# Mutating a minibinder against a COQ10 START domain protein

The target is the coenzyme Q-binding protein COQ10 START domain-containing protein from Rhodobacterales.

Target sequence: MPTHSETRTLPYSAQQMYDLVADVGQYPKFLPWCSAARVKSTVPHDASFIMEADLVISFKVFRERFTSRVVLMPEDKKIDTEYLDGPFRYMKSNWAFKDVEGGCEVSFFVDFAFRNMILQQLIGVVFNEAMQRIVRAFEMRAKDLYASTAPS

Starting binder sequence: ESYYAKKFRENPSLEFMKSLVENPPETAEEMLAVVDAMNTKQMMQMAKLIAKKLFEMEEKGDLTTPESIRKDRRLKISLRVLVEKLKEAMQ

Here is the predicted structure of the unmutated complex.
């Protein structure tokens, strides 16, 4: 089944990138194909927070709604997502943010399969490019939020 | 018999499917006529070609002219027809 992993270094802090990705309610403003996002709850769990969120993903003739459990780990600067309900047979993703010389090393992993075989076949054609576009959208959002001061 | 259905029956090839992506049928009825001549594997292959093209057009920002907007609309219509026929065939 398709998986995607990507690591990039961006000129921001790990805290800045963590906060950007953790703010799921803002995703429809910049994330491609995300037409709606609603954070239903966020509750403490040890040193982490458990968020439950609904997302709507729309691409051309396809529109799918799903519910995710998001584990927010602010001390580790990690965000894990797993599937609760919707069109997937399974879905999980992992984000990790690490301060490095020159900025933040952002690591992203996703592994999912749709229950609908037609949708699964069609996503396979564009999967890698689609995931890369999602990561670029986070990069562009970071620039919009954090690099608003004078250019070099 | 529609022009597209006749052309596909005469040349049921990947090249014909690719040409259909570049010059898609105007209406759902025209696309349905072509799809009725396809088997399930051909329908899925055609749907994959259309999905890829739609993604590429969005990536390039090609939806700026009336012609590109019409092509996008026609490809969406064609994809919808294919998805519905695939649902029927895969029940």
């Amino acid at each position: 089944m398709p998986t995607h992993s990507e690591t990039r270094t961006l000129p921001y802090s790990a805290q800045q990138m963590y906060d950007l990705v953790a703010d799921v309610g803002q995703y429809p403003k910049f994330l491609p194909w995300c037409s709606a996002a609603r954070v239903k709850s966020t509750v403490p769990h040890d040193a982490s927070f458990i968020m439950e969120a609904d997302l709507v993903i729309s691409f051309k003739v396809f529109r799918e709604r799903f519910t995710s459990r998001v584990v927010l780990m602010p001390e580790d600067k990690k965000i894990d997502t797993e599937y609760l309900d919707g069109p997937f047979r399974y879905m999980k993703s992992n984000w990790a943010f690490k301060d490095v010389e020159g900025g933040c090393e952002v690591s992203f992993f996703v592994d999912f399969a749709f229950r609908n075989m037609i949708l699964q076949q069609l996503i396979g054609v564009v999967f890698n490019e689609a995931m890369q576009r999602i990561v670029r959208a986070f990069e562009m959002r970071a620039k919009d939020l954090y690099a608003s001061t004078a250019p070099s | 018999e529609s022009y597209y259905a006749k052309k596909f029956r005469e040349n049921p090839s990947l090249e014909f499917m690719k040409s259909l992506v570049e010059n898609p049928p105007e209406t759902a009825e025209e696309m349905l006529a072509v799809v009725d001549a396809m088997n399930t594997k051909q329908m899925m292959q055609m749907a994959k070609l259309i999905a890829k093209k739609l993604f590429e057009m969005e990536e390039k920002g090609d939806l700026t002219t009336p012609e590109s907007i019409r092509k996008d609309r026609r490809l969406k219509i064609s994809l919808r027809v294919l998805v519905e026929k695939l649902k029927e065939a895969m029940q």

All structures and binding outcomes here are computed predictions, not measurements.

## 1. Methionine 90 to glutamine

Is methionine 90 to glutamine, in the binder's fifth helix, good or bad for predicted binding?

Result: Good, and this mutant becomes the running best. Both side chains rest against target Ile118. Meanwhile, target Lys60 switches its salt bridge from binder Asp72 to Glu58 and loses its packing with binder Lys76. A polar residue may suit this spot near the chain's end, though the contacts offer no clear cause.

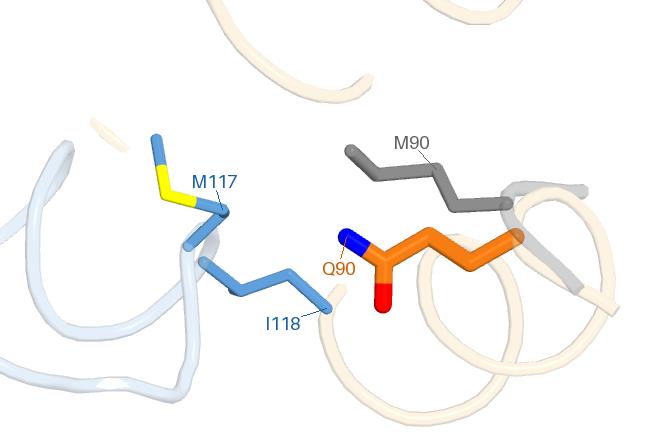
Methionine 90 to glutamine, with the old side chain gray, the new one orange, and target Met117 and Ile118 blue. In every panel, a dashed line is a polar contact in that particular model; the description keeps to bonds found in a majority of the models.

## 2. Glutamine 90 to tryptophan

Should the glutamine 90 to tryptophan mutant bind worse than the running best?

Result: Yes, it is predicted to bind far worse, so glutamine stays. Tryptophan still meets target Ile118, while target Lys60 trades binder Glu58 for Asp72 and lies near the like charge of binder Lys76. The starting design shares those features, so the bulky ring itself may be the difficulty.

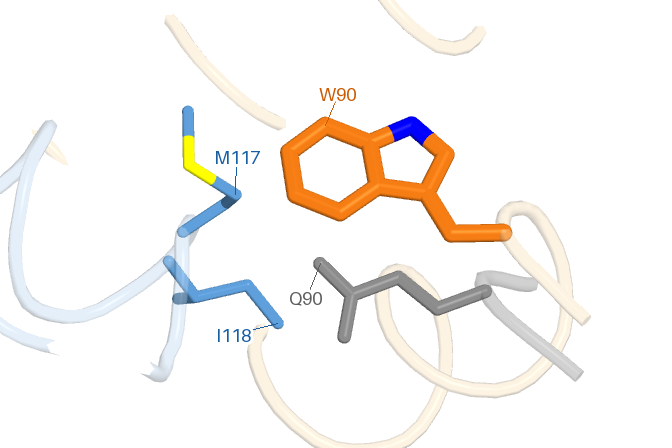
Glutamine 90 to tryptophan, beside target Met117 and Ile118.

## 3. Methionine 44 to threonine

Is the methionine 44 to threonine mutant expected to keep, gain or lose binding?

Result: It is likely to lose a great deal, and is set aside. From the binder's fourth helix, Met44 lies against target Ile118 and Gln121. With threonine, the binder cannot be placed reliably on the target. This short, branched side chain probably lacks methionine's hydrophobic reach, and it is also less suited to a helix.

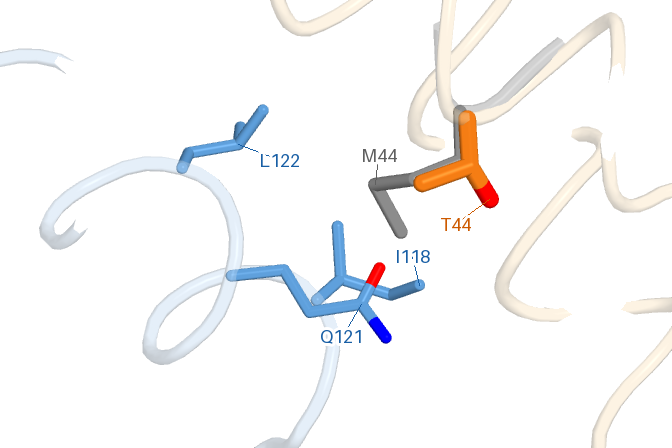
Methionine 44 to threonine, with target Ile118, Gln121 and Leu122.

## 4. Leucine 86 to methionine

Is leucine 86 to methionine tolerated without loss of predicted affinity?

Result: Yes, modelled affinity is about unchanged, and the running best keeps leucine. Either side chain reaches from the fifth helix to target Ile118, as befits hydrophobic residues of similar size. A salt bridge between binder Glu59 and target Arg133 disappears at no evident cost.

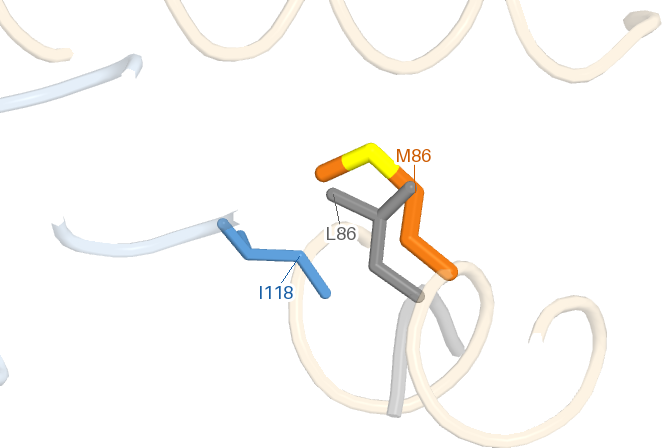
Leucine 86 to methionine, next to target Ile118.

## 5. Phenylalanine 55 to proline

Good or bad for predicted binding: phenylalanine 55 to proline?

Result: Very bad, so phenylalanine remains. Its ring extends from the fourth helix to nestle among target Trp33, Phe59, Val126, Glu129 and Ala130. The mutant yields no dependable model of the complex. Proline both removes the aromatic surface and disrupts helical hydrogen bonding, and either could account for the loss.

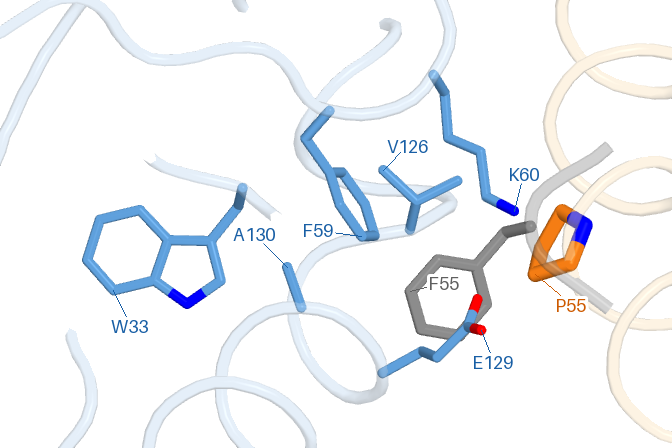
Phenylalanine 55 to proline, with target Trp33, Phe59, Lys60, Val126, Glu129 and Ala130.

## 6. Glutamate 58 to tyrosine and valine 83 to isoleucine

Should combining glutamate 58 to tyrosine with valine 83 to isoleucine weaken binding?

Result: Yes, predicted binding is far weaker, and neither mutation is kept. In the fourth helix, binder Glu58 hydrogen-bonds to target Trp33 and forms salt bridges with target Lys60 and Arg133. Tyrosine replaces these with packing against target Pro32, Trp33, Phe59 and Arg133. In the fifth helix, binder residue 83 keeps target Phe62 but exchanges Ile118 for Leu122. The lost polar bonds may matter, but the two mutations' effects cannot be separated.

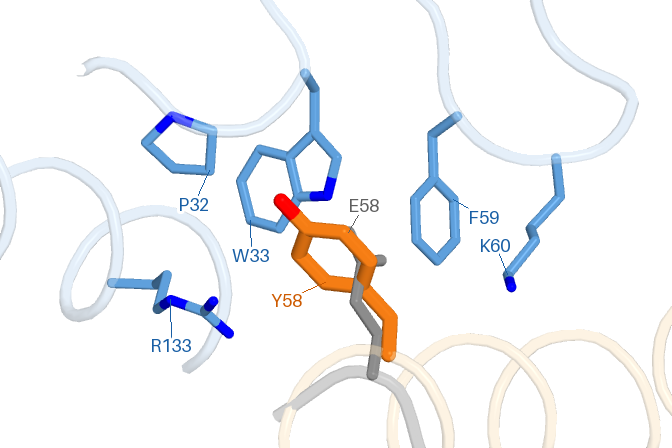
Glutamate 58 to tyrosine, with target Pro32, Trp33, Phe59, Lys60 and Arg133.

## 7. Glutamate 58 to arginine

Would you expect the glutamate 58 to arginine mutant to keep, gain or lose binding?

Result: It is expected to lose heavily, so glutamate stays. The hydrogen bond to target Trp33 and the salt bridges to target Lys60 and Arg133 vanish. Arginine instead lies against that same lysine, bringing positive charges together. Replacing attraction with repulsion is a plausible cause.

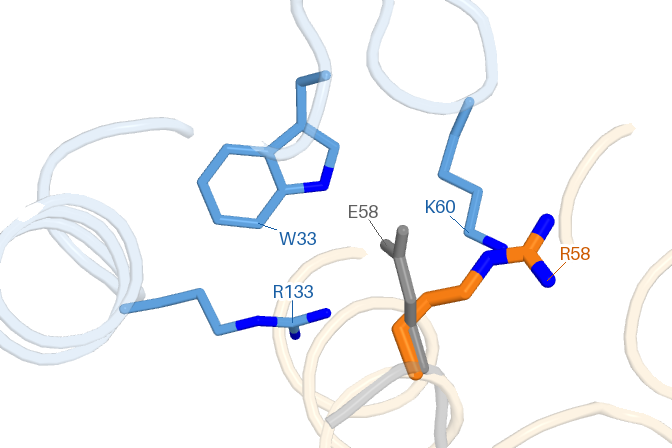
Glutamate 58 to arginine, with target Trp33, Lys60 and Arg133.

## 8. Lysine 76 to glutamine

Can the binder take lysine 76 to glutamine without losing affinity?

Result: Yes, predicted affinity even improves, making this the running best. On the fifth helix, Lys76 contacts target Val61, whereas glutamine contacts both Val61 and Lys60. Target Lys60 now pairs with binder Asp72 instead of Glu58, and binder Glu58 and Leu79 gain packing against target Phe59 and Phe62, respectively. Removing a positive charge may let the helix settle against this lysine-bearing target loop.

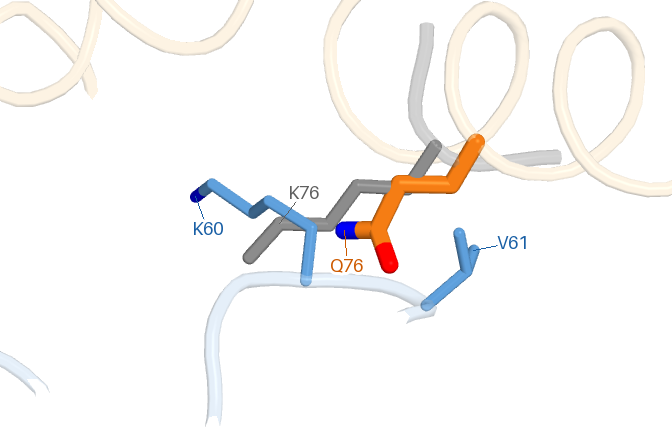
Lysine 76 to glutamine, beside target Lys60 and Val61.

## 9. Methionine 44 to threonine and lysine 52 to isoleucine

Taken together, are methionine 44 to threonine and lysine 52 to isoleucine good or bad for predicted binding?

Result: Very bad, and both are dropped. In the running best, Met44 covers target Ile118 and Gln121, while Lys52, on the same helix, leans on target Val125. No trustworthy bound arrangement emerges for the mutant. Threonine alone does similar damage in mutant 3, so it probably suffices here, and isoleucine's own effect is unknown.

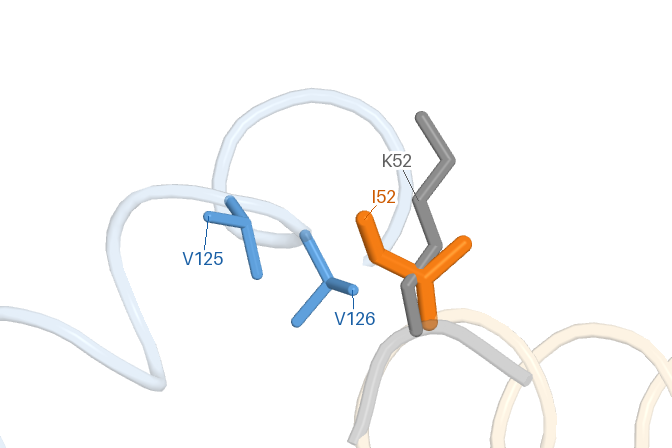
Lysine 52 to isoleucine, with target Val125 and Val126.

## 10. Leucine 54 to proline

Should the leucine 54 to proline mutant bind less well than the running best?

Result: Yes, it is predicted to bind worse, and is not kept. Leu54, in the binder's fourth helix, sits against target Phe59 and Lys60, but proline only grazes Lys60. Binder Glu58 also loses its hydrogen bond to target Trp33 and its contact with Phe59, suggesting that proline disturbs the next helical turn.

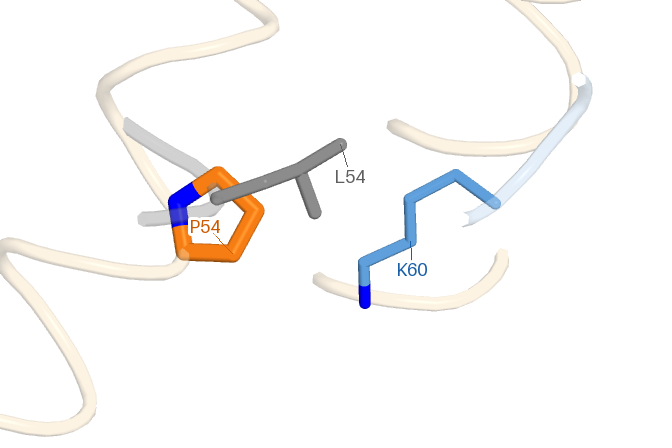
Leucine 54 to proline near target Lys60, with the old binder overlaid on the new pose.

## 11. Leucine 54 to tryptophan

Is binding expected to hold, rise or fall with leucine 54 to tryptophan?

Result: It is likely to fall sharply, so leucine stays. Tryptophan retains the contact with target Lys60 but not Phe59. Binder Glu58 also parts from target Phe59, and binder Lys87 from target Ile118. Together with the proline result, this suggests that the site suits a medium-sized, helix-friendly hydrophobic residue.

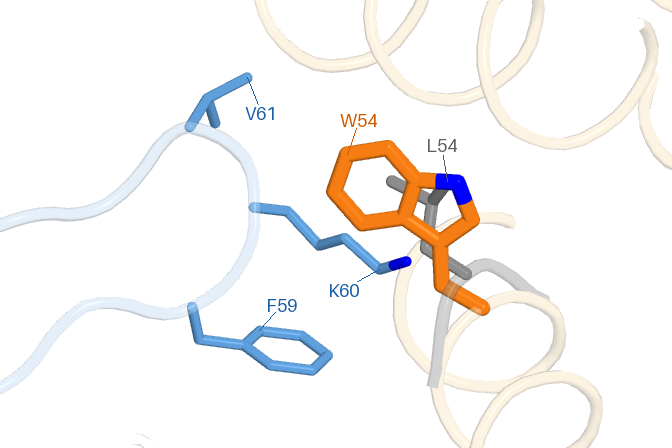
Leucine 54 to tryptophan, with target Phe59, Lys60 and Val61.

## 12. Lysine 87 to tyrosine

Is lysine 87 to tyrosine tolerated without loss of affinity?

Result: Yes, computed affinity is about the same, and the running best is unchanged. Both residues touch target Ile118 from the fifth helix, and no other contacts shift. Lysine's carbon chain and tyrosine's ring appear to serve equally well.

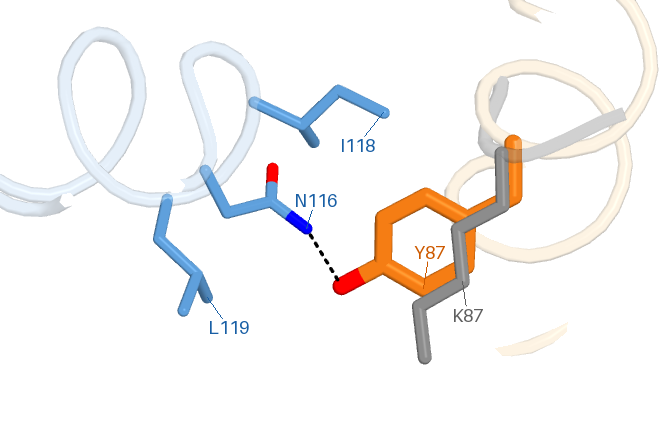
Lysine 87 to tyrosine, with target Asn116, Ile118 and Leu119.

## 13. Alanine 51 to valine and lysine 87 to tyrosine

Good or bad for predicted binding: alanine 51 to valine plus lysine 87 to tyrosine?

Result: Good, and both enter the running best. Ala51, on the binder's fourth helix, scarcely reaches target Leu122, whereas valine fits against target Phe62, Leu122 and Val126. Binder Met44 gains contact with target Leu122 too. Binder Tyr87 only brushes target Asn116 and Ile118, where lysine packs against the latter. Since tyrosine alone is neutral in mutant 12, valine probably supplies the gain by filling hydrophobic space.

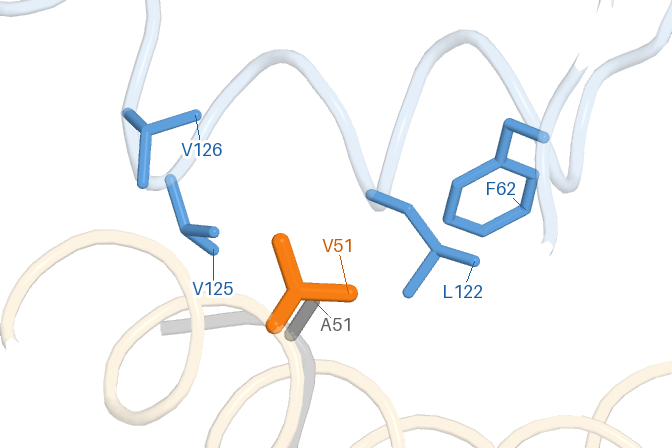
Alanine 51 to valine, with target Phe62, Leu122, Val125 and Val126.

## 14. Valine 83 to leucine

Should the valine 83 to leucine mutant bind worse than the running best?

Result: No, predicted binding is about the same, and valine is retained. Both side chains meet target Phe62. Binder Lys48 gains contact with target Leu122, while binder Val51 loses target Val126. The extra carbon seems to redistribute packing without improving it.

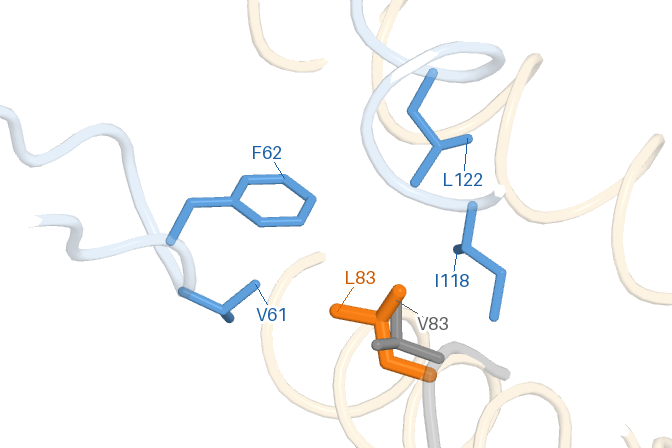
Valine 83 to leucine, with target Val61, Phe62, Ile118 and Leu122.

## 15. Glutamate 58 to tryptophan and glutamine 90 to asparagine

With glutamate 58 to tryptophan and glutamine 90 to asparagine, is the binder expected to keep, gain or lose binding?

Result: It is likely to keep it, and the running best stands. Tryptophan gives up glutamate's hydrogen bond to target Trp33 and salt bridge to Arg133, and spreads over target Pro32, Trp33, Phe59 and Arg133. Asparagine rests on target Ile118, which glutamine now only skims, and binder Val83 loses target Phe62. Broad packing may offset the lost polar bonds. However, tyrosine meets the same residues in mutant 6 and fares far worse, with a different partner mutation and background, so these contacts do not settle the matter.

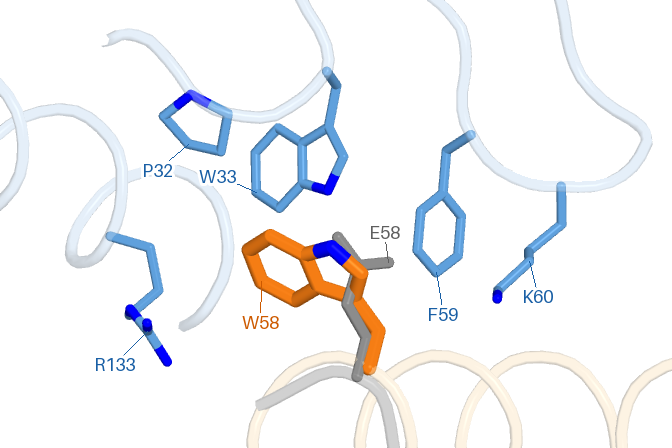
Glutamate 58 to tryptophan, with target Pro32, Trp33, Phe59, Lys60 and Arg133.

## 16. Glutamine 76 to lysine and tyrosine 87 to glutamate

Are glutamine 76 to lysine and tyrosine 87 to glutamate tolerated together without loss of affinity?

Result: Yes, predicted affinity is about level, though neither is carried forward. The restored lysine keeps target Val61 but loses Lys60, whose salt bridge moves from binder Asp72 to Glu58. Binder Val51 and Leu79 both lose target Phe62. In return, binder Glu87 meets target Ile118 more fully than tyrosine does, and binder Ala47 reaches target Leu122. Given mutant 8, opposing effects may be cancelling.

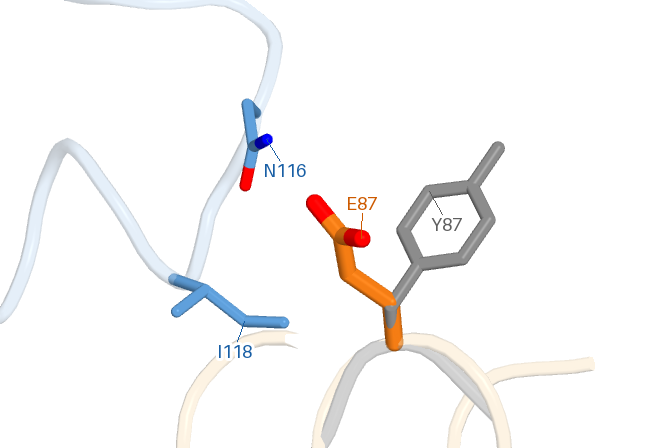
Tyrosine 87 to glutamate, beside target Asn116 and Ile118.

## 17. Glutamate 10 to lysine

Is glutamate 10 to lysine good or bad for predicted binding?

Result: Neither, and the running best keeps glutamate. This position lies in the binder's first helix, where neither residue makes lasting contact with the target. That presumably explains why reversing the charge matters so little.

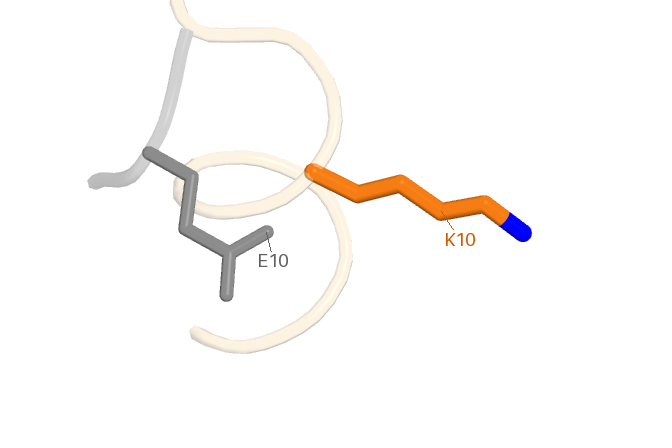
Glutamate 10 to lysine, with the old binder overlaid on the new pose and no target residue near enough to draw.

## The overall best design

Mutant 13 is the overall best, with a confidently modelled interface and far better predicted binding than the start. It carries alanine 51 to valine, lysine 76 to glutamine, lysine 87 to tyrosine and methionine 90 to glutamine.

Final binder sequence: ESYYAKKFRENPSLEFMKSLVENPPETAEEMLAVVDAMNTKQMMQMAKLIVKKLFEMEEKGDLTTPESIRKDRRLQISLRVLVEKLYEAQQ

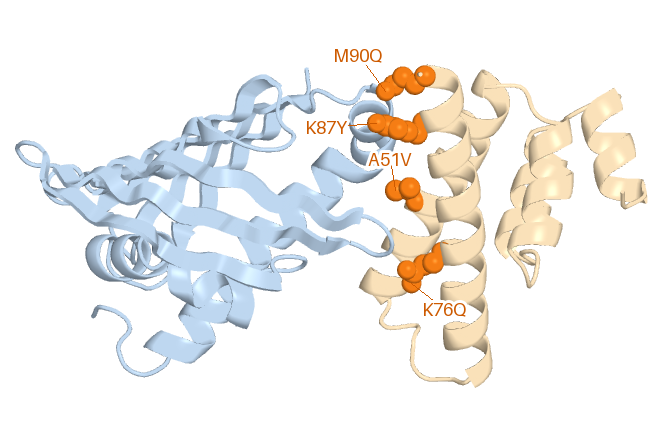
The whole final complex, with the target pale blue, the binder pale orange, and side chains that differ from the start as orange spheres.

## What this target wants from a binder

The predictions favor a hydrophobic face on the binder's fourth and fifth helices. The fourth supplies a long Met44 against target Ile118, Gln121 and Leu122, a compact Val51 against target Phe62, Leu122 and Val126, a medium-sized Leu54 beside target Lys60, and an aromatic Phe55 among target Trp33, Phe59 and Val126. On the fifth, binder Leu79, Val83 and Leu86 together cover target Val61, Phe62 and Ile118, with leucine tolerated at 83 and methionine at 86.

Near target Lys60 and Arg133, the predictions favor acidic or neutral partners, namely binder Glu58, Asp72 and Gln76. Binder position 90 appears to suit a modest polar side chain, while 87 accepts varied chemistry.

The predictions argue against proline at binder positions 54 and 55, threonine at 44, arginine at 58, and tryptophan at 54 or 90. Added bulk appears to help where there is hydrophobic space to fill, as at position 51.